# Reading a minibinder's interface with mycothiol acetyltransferase

The starting design is an 84-residue minibinder that wraps around the N-acetyltransferase domain of mycothiol acetyltransferase from Rothia mucilaginosa. All structures here are predicted, and the binding outcomes are computed from them rather than measured.

Target sequence: LRMRTFTGADEFPWLRVNAAAFAHHPEQGKLTLADLRERTGSPWFRPEGFFIASEVEDDSAIAAFTWTKIPTGQEQSELSPSGEIYVVGVNPQAQGGGLGRTLTLRALAYLACAEDENGEPLRAIDLYVDADNTAAYSLYTSLGFGVATVDRMYAPAQQDEPAA

Starting binder: GLAFFSDMVPPGFTRVREPAGEEPSEEIKRRYEEPVIIRLQLRLLASELRIVLRTIEALRERRPGHAAELSEVIAELRARIAAQ

Predicted starting complex, target first:
Amino acid sequence: LRMRTFTGADEFPWLRVNAAAFAHHPEQGKLTLADLRERTGSPWFRPEGFFIASEVEDDSAIAAFTWTKIPTGQEQSELSPSGEIYVVGVNPQAQGGGLGRTLTLRALAYLACAEDENGEPLRAIDLYVDADNTAAYSLYTSLGFGVATVDRMYAPAQQDEPAA
Amino acid sequence: GLAFFSDMVPPGFTRVREPAGEEPSEEIKRRYEEPVIIRLQLRLLASELRIVLRTIEALRERRPGHAAELSEVIAELRARIAAQ
């Protein structure tokens, strides 16, 4: 495998591997080209923080990836500026080799050495995981991550919609 | 998947962030329809970075097939600690 950073040639190979890696997560795994381009066209996007592990002989054969985000315009706080391990995915066909851990550590090292848009070193790294993903939770806590907040999804009172 | 987009909200849902360790309000309990998402945070202080560095060094010893990539990561972390 070869570790490298994202380019425009990776758009469709990445969409395929992201769909495969998040097949059980309907929103993440169903991202479209427009969803990808909305993010890669954003002011915060830094291709040097978007890592791809691909086969040496075939750049379109993505085995794993990690994408980092350093938001712009962050409000002042004790833990600002912060960065994110925005997404980490492993191709199901490449599972069992420790790639998820390796890519997580690559993102962590990048962010630990990165600066925000004002040249300030980051003070914290955040990431988001489903509460029932015990393997991911164990990995991140072993690296010193702690629980900061819990996000809950709720729908307001049901809207009137035609029956199916 | 090991981590997913911080800005992901299902259509028609509202994402509510609460401090760790607190029970959700009764209003939230009545309306909760999706899995709980945990925000994990690592502070980038020298002490935390040294713990992370030791973890990566131990992994490199146990996983020689990843040694080149892990050595690069180790060098970057050592530079950050030295710069503090």

The binder's N-terminal loop runs past target Y86, V88 and Y128. Its first strand pairs with target V150 to Y154, and its second lies between the target strands carrying L127 and T149. Helices 2 and 3 cover the target helix around L105. Each variant is compared with the template, meaning the best design so far.

## Strand 2 and the helices

The Q41Y variant, set against the starting template, is predicted to be an equivalent binder. On binder strand 2, Q41 hydrogen-bonds to target D126. Tyrosine gives up that bond, adds packing against target L79 and V147, and keeps the backbone pairing with G146, so the trade may be roughly even.

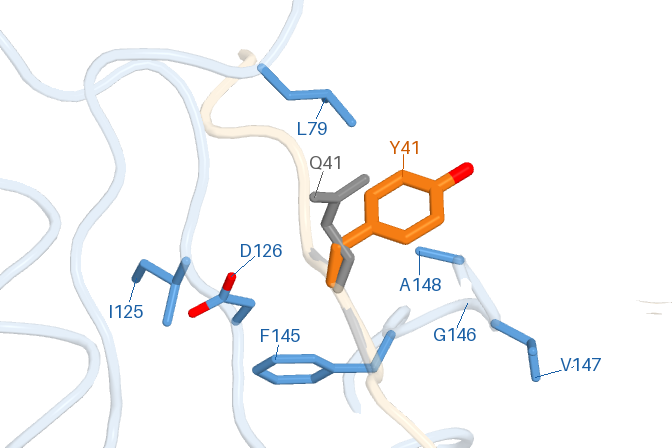
Q41Y near target L79, D126, G146 and A148, with the old side chain gray, the new one orange and target residues blue. Each close-up shows one of several predicted models, with close polar atoms joined by dashes; the text counts only contacts that most of the models share.

If the binder takes on R31F and Q41S, its modelled engagement with the target is preserved. In helix 1, position 31 leaves target Y154 for P156 and A157 and gains a backbone bond to A155. Serine at 41 still bonds to target D126 and G146, despite its shorter reach.

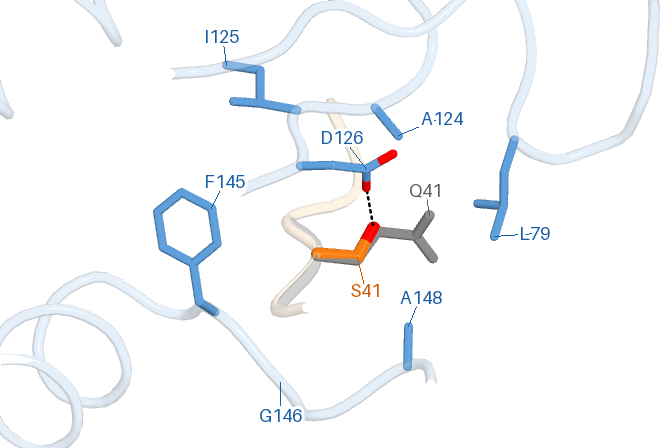
Q41S with target A124, D126, G146 and A148.

Introduce E76F and you get no real shift in predicted binding. Helix 3 loses its salt bridge to target R106, and the new ring rests on target C113. The nonpolar contact may offset the loss, or the bridge may contribute little.

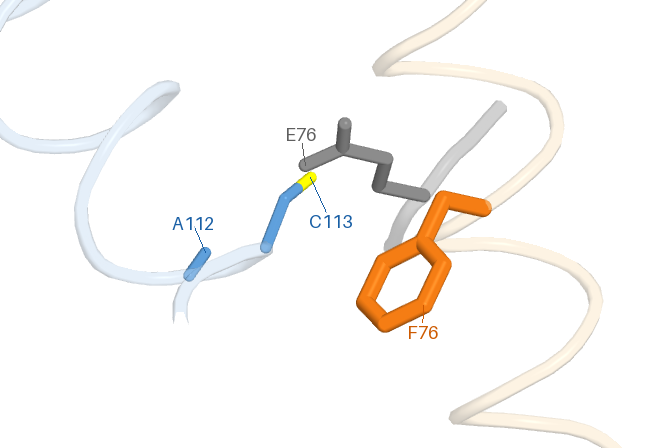
E76F beside target A112 and C113, with the old binder overlaid on the new pose.

## The N-terminal loop and outlying contacts

If we introduce S6L and P10Y, computed binding holds steady. Leucine at loop position 6 stays against target Y128 but cannot make serine's hydrogen bond to E84. Tyrosine at 10 keeps proline's contact with target M153 and loses E27. Neither larger side chain finds a new partner.

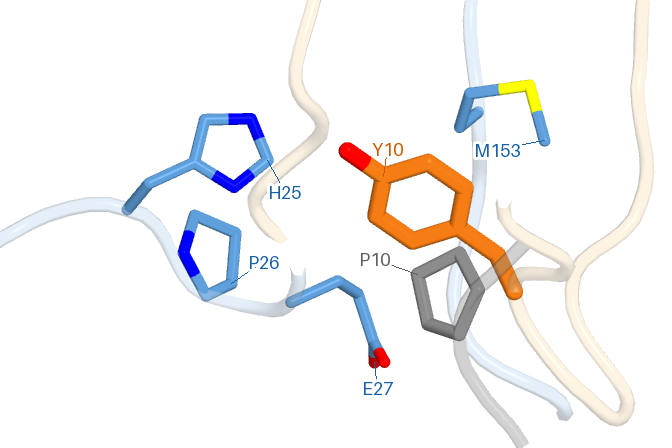
P10Y with target H25, P26, E27 and M153.

Relative to the template, F5M does not alter the predicted association. Binder F5 fills a pocket lined by target Q28, L31, R39, W67, Y86 and V87. Methionine touches the same residues and keeps the backbone bonds, which suggests that a flexible hydrophobic chain can stand in for the ring.

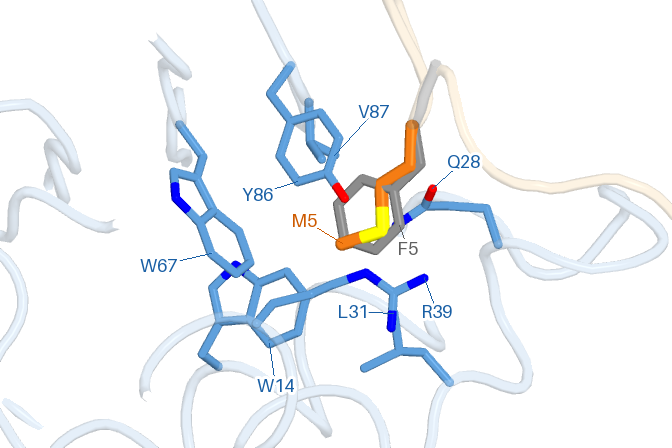
F5M among target Q28, L31, R39, W67, Y86 and V87.

With H66Y and R80M, the binder is expected to be on par with the template. Loop residue 66 swaps a hydrogen bond to the backbone of target G97 for packing against L1 and T102. In helix 3, methionine drops arginine's bonds to the target backbone at A112 and L122 and lies against A112 and C113. Packing plausibly compensates for the lost polar contacts.

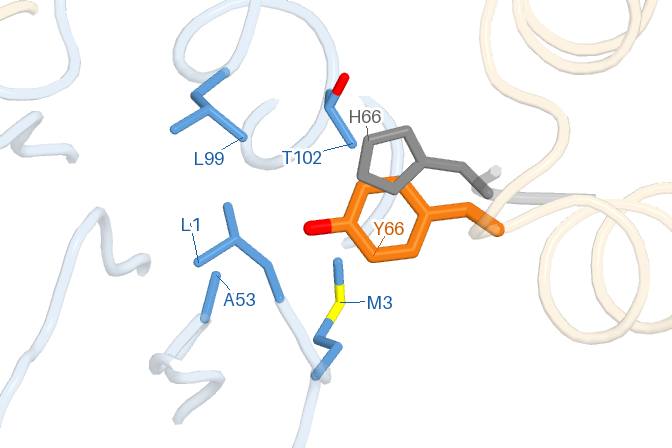
H66Y near target L1, L99 and T102, with the old binder overlaid on the new pose.

The variant with F4Q and I28V, set against the template, is a stronger binder in the prediction. Binder F4 holds a nonpolar ring among polar target residues H25, Q28 and D130. Glutamine keeps the backbone bond to target Y128 and adds hydrogen bonds to H25 and D130. In helix 1, valine touches target Y154 just as isoleucine does. The polar match at position 4 is a tempting explanation, but neither mutation is tested alone. Both enter the template.

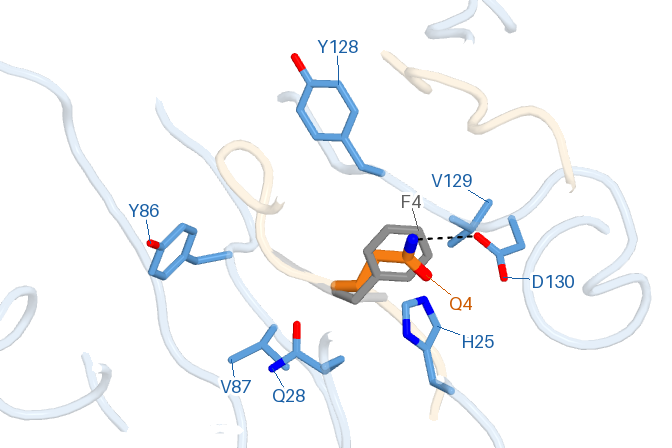
F4Q with target H25, Q28, Y128 and D130.

If the binder takes on S6E and F13L, its engagement is predicted to be preserved. Binder E6 forms a salt bridge with target K69, but sits near the like-charged E84, and binder D7 loses its own bridge to K69. These effects may cancel. Leucine at loop position 13 keeps target M153 and A155 while letting go of Y154.

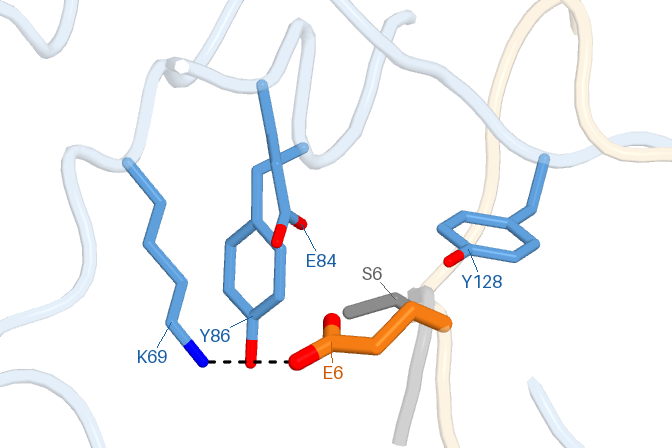
S6E with target K69, E84, Y86 and Y128.

## Along strand 1

Introduce R15V and computed binding stays about where it is. Valine cannot form arginine's salt bridge with target D151, but it still lies against D151 and M153, and its branched shape suits a strand. The bridge appears dispensable here.

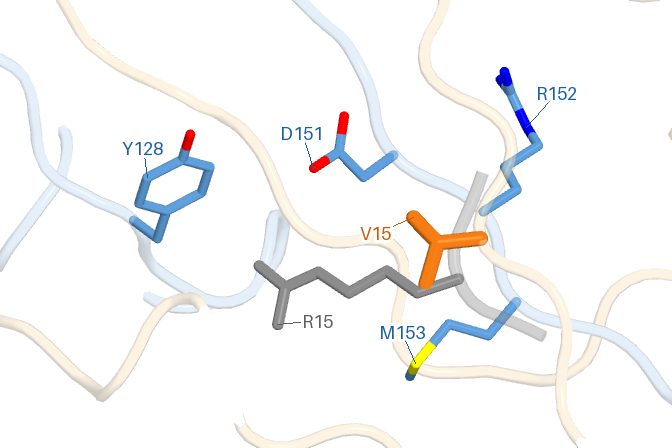
R15V with target Y128, D151, R152 and M153.

If we introduce F13A and E18T, the prediction shows steady binding. Alanine only grazes the stretch from target M153 to A155 that the ring covers. Threonine loses glutamate's salt bridge to target R152 and hydrogen bond to Y154, yet retains the backbone bond to V150. Backbone pairing may be doing most of the work along this edge.

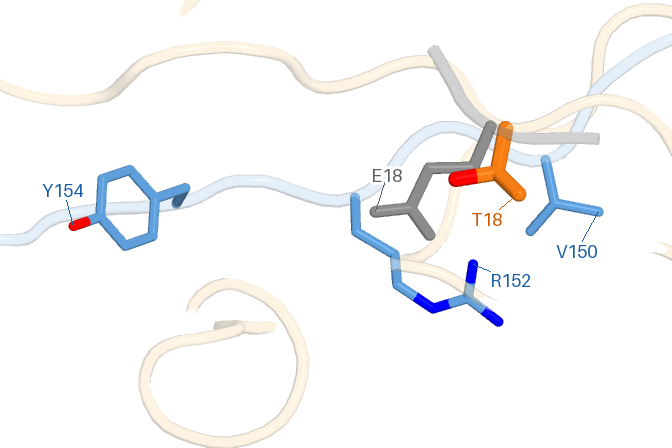
E18T with target V150, R152 and Y154.

## Helix 2 and the approach to strand 2

Relative to the template, T55A strengthens the predicted association. This helix 2 position rests on target L105 both before and after, while binder I51 gains contact with target L143. Alanine favors a helix more than threonine does and removes a hydroxyl beside a nonpolar surface, either of which could help the helix settle. T55A is carried forward.

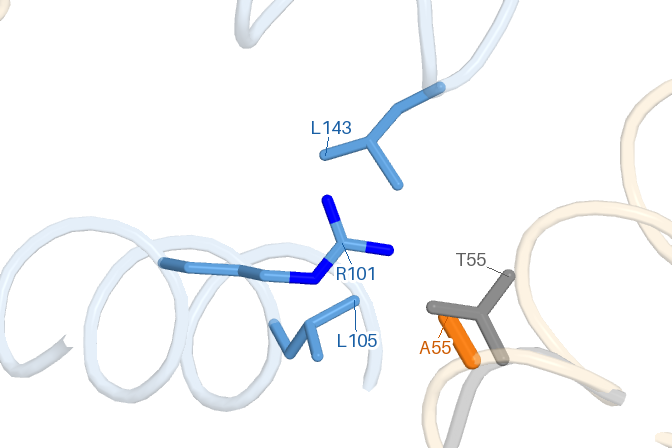
T55A with target R101, L105 and L143.

E33G in the binder: a better predicted binder than the template. In the loop before strand 2, E33 makes a backbone bond to target M153, whereas glycine merely brushes Y154. That local change does not explain the gain.

The wider model offers a clue, because strand 2 now sits two residues along from its starting register. Binder I38 pairs with target A131 in place of V36, and binder L42 occupies the hydrophobic site first held by L40. Glycine's flexibility may make this arrangement easier to reach. E33G joins the template.

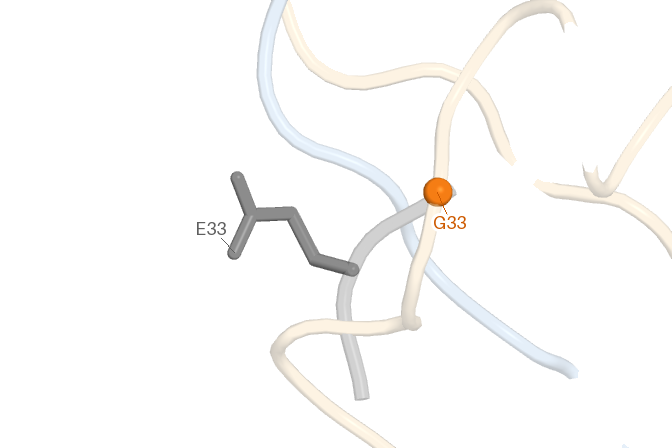
E33G, with the old binder overlaid on the new pose and no target residue near enough to draw.

The V36W variant, set against this template, is predicted to be a weaker binder. At the start of strand 2, V36 pairs with the backbone of target M153. Tryptophan pairs with A131 instead and leans on target V150 and R152. Since A131 is this position's original partner, the bulky ring may be pulling the strand back toward its earlier register.

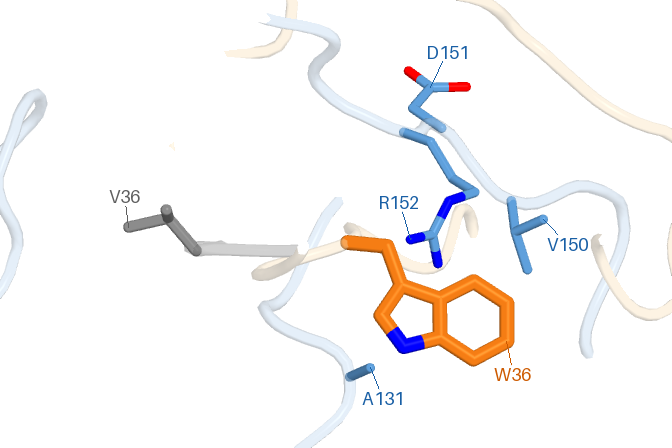
V36W near target A131, V150 and R152, with the old binder overlaid on the new pose.

## Strand 1 and the N-terminal loop

If the binder takes on E18T alone, its engagement is expected to be preserved. The salt bridge to target R152 becomes a hydrogen bond, and the backbone still pairs with target V150. As in the earlier double mutation, position 18 does not seem to need a charge.

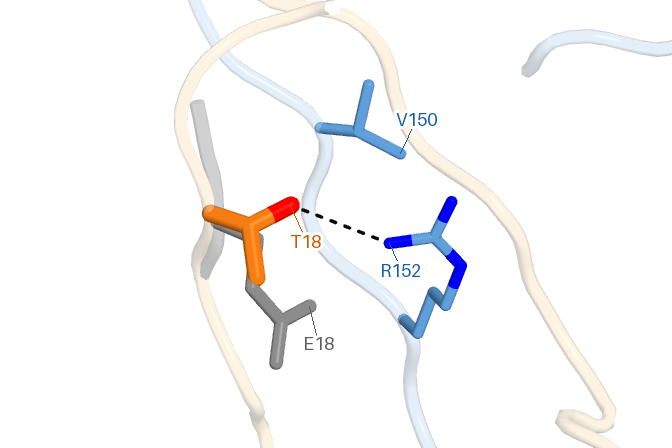
E18T with target V150 and R152.

Introduce M8F and the model gives essentially unchanged binding. Methionine in this loop touches target E27, Q28 and L31, while phenylalanine reaches only E27. The other two contacts apparently add little.

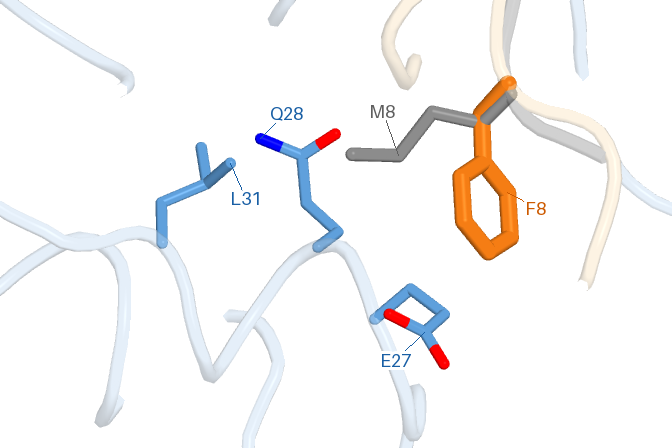
M8F with target E27, Q28 and L31.

## The paired strands and the turn into helix 2

If we introduce A46Y, we see far looser predicted binding. Just beyond strand 2, binder A46 tucks against target R123 and bonds to its backbone. Tyrosine makes no consistent target contact, and distant binder P35 also loses target Y154. The ring probably cannot fit where alanine does, and may unsettle the strand as a whole.

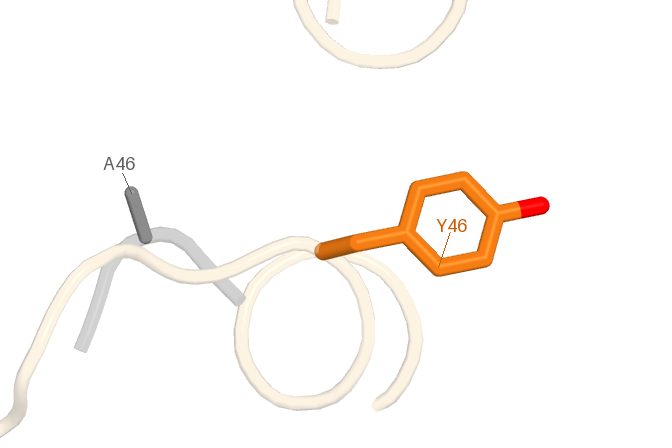
A46Y, with the old binder overlaid on the new pose and no target residue within drawing range.

Relative to the template, R43L weakens the computed association. On strand 2, R43 forms a salt bridge with target D126, pairs with the backbone of G146 and lies along L79, A124 and A148. Leucine loses both bonds and hardly reaches the surface. Binder V36 again replaces I38 opposite target A131, suggesting that the arginine helps hold the register.

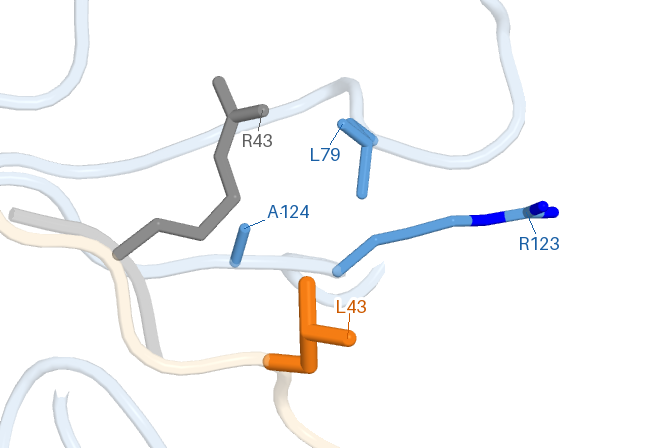
R43L near target L79, R123 and A124, with the old binder overlaid on the new pose.

With V16E, the binder is predicted to be on par with the template. Glutamate on strand 1 keeps valine's backbone bond to target R152 and its contact with Y154. The nonpolar stem of the side chain may supply all the packing needed.

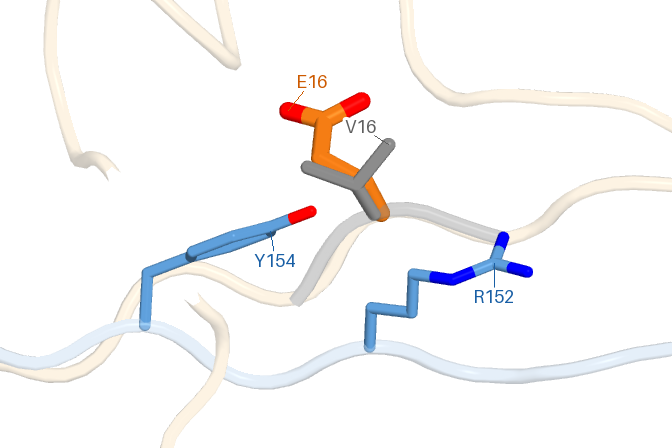
V16E with target R152 and Y154.

## The whole interface

The best design carries F4Q, I28V, E33G and T55A. It ranks far above the start in predicted binding, and its interface is modelled with confidence.

Final binder: GLAQFSDMVPPGFTRVREPAGEEPSEEVKRRYGEPVIIRLQLRLLASELRIVLRAIEALRERRPGHAAELSEVIAELRARIAAQ

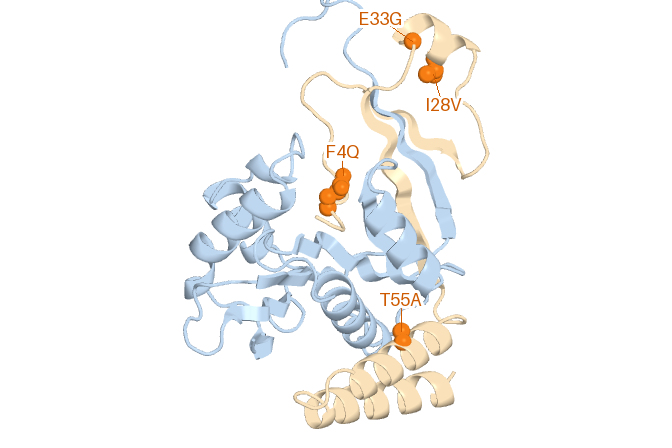
The final complex, with the target pale blue, the binder pale orange and side chains that differ from the start as orange spheres.

The predictions favor a binder whose second strand pairs closely with the target on both sides. In the preferred register, binder L42 sits among target L127, Y137, Y140 and F145, and a long, positive side chain at 43 meets target D126. Small residues suit the ends: glycine at 33, valine at 36 and alanine at 46. Avoid tryptophan at 36, leucine at 43 and especially tyrosine at 46.

In the N-terminal loop, the favored design has hydrophobic side chains at 2 and 5, with phenylalanine or methionine serving at 5. Glutamine at 4 complements target H25 and D130, though its benefit is seen only together with I28V. On helix 2, alanine at 55 is preferred to threonine against target L105.

Strand 1 accepts varied side chains with its backbone pairing intact, and the substitutions tried in helix 3 make little difference. Across these variants, extra bulk never improves predicted binding, so the models favor attention to backbone fit and well-placed polar groups over larger side chains.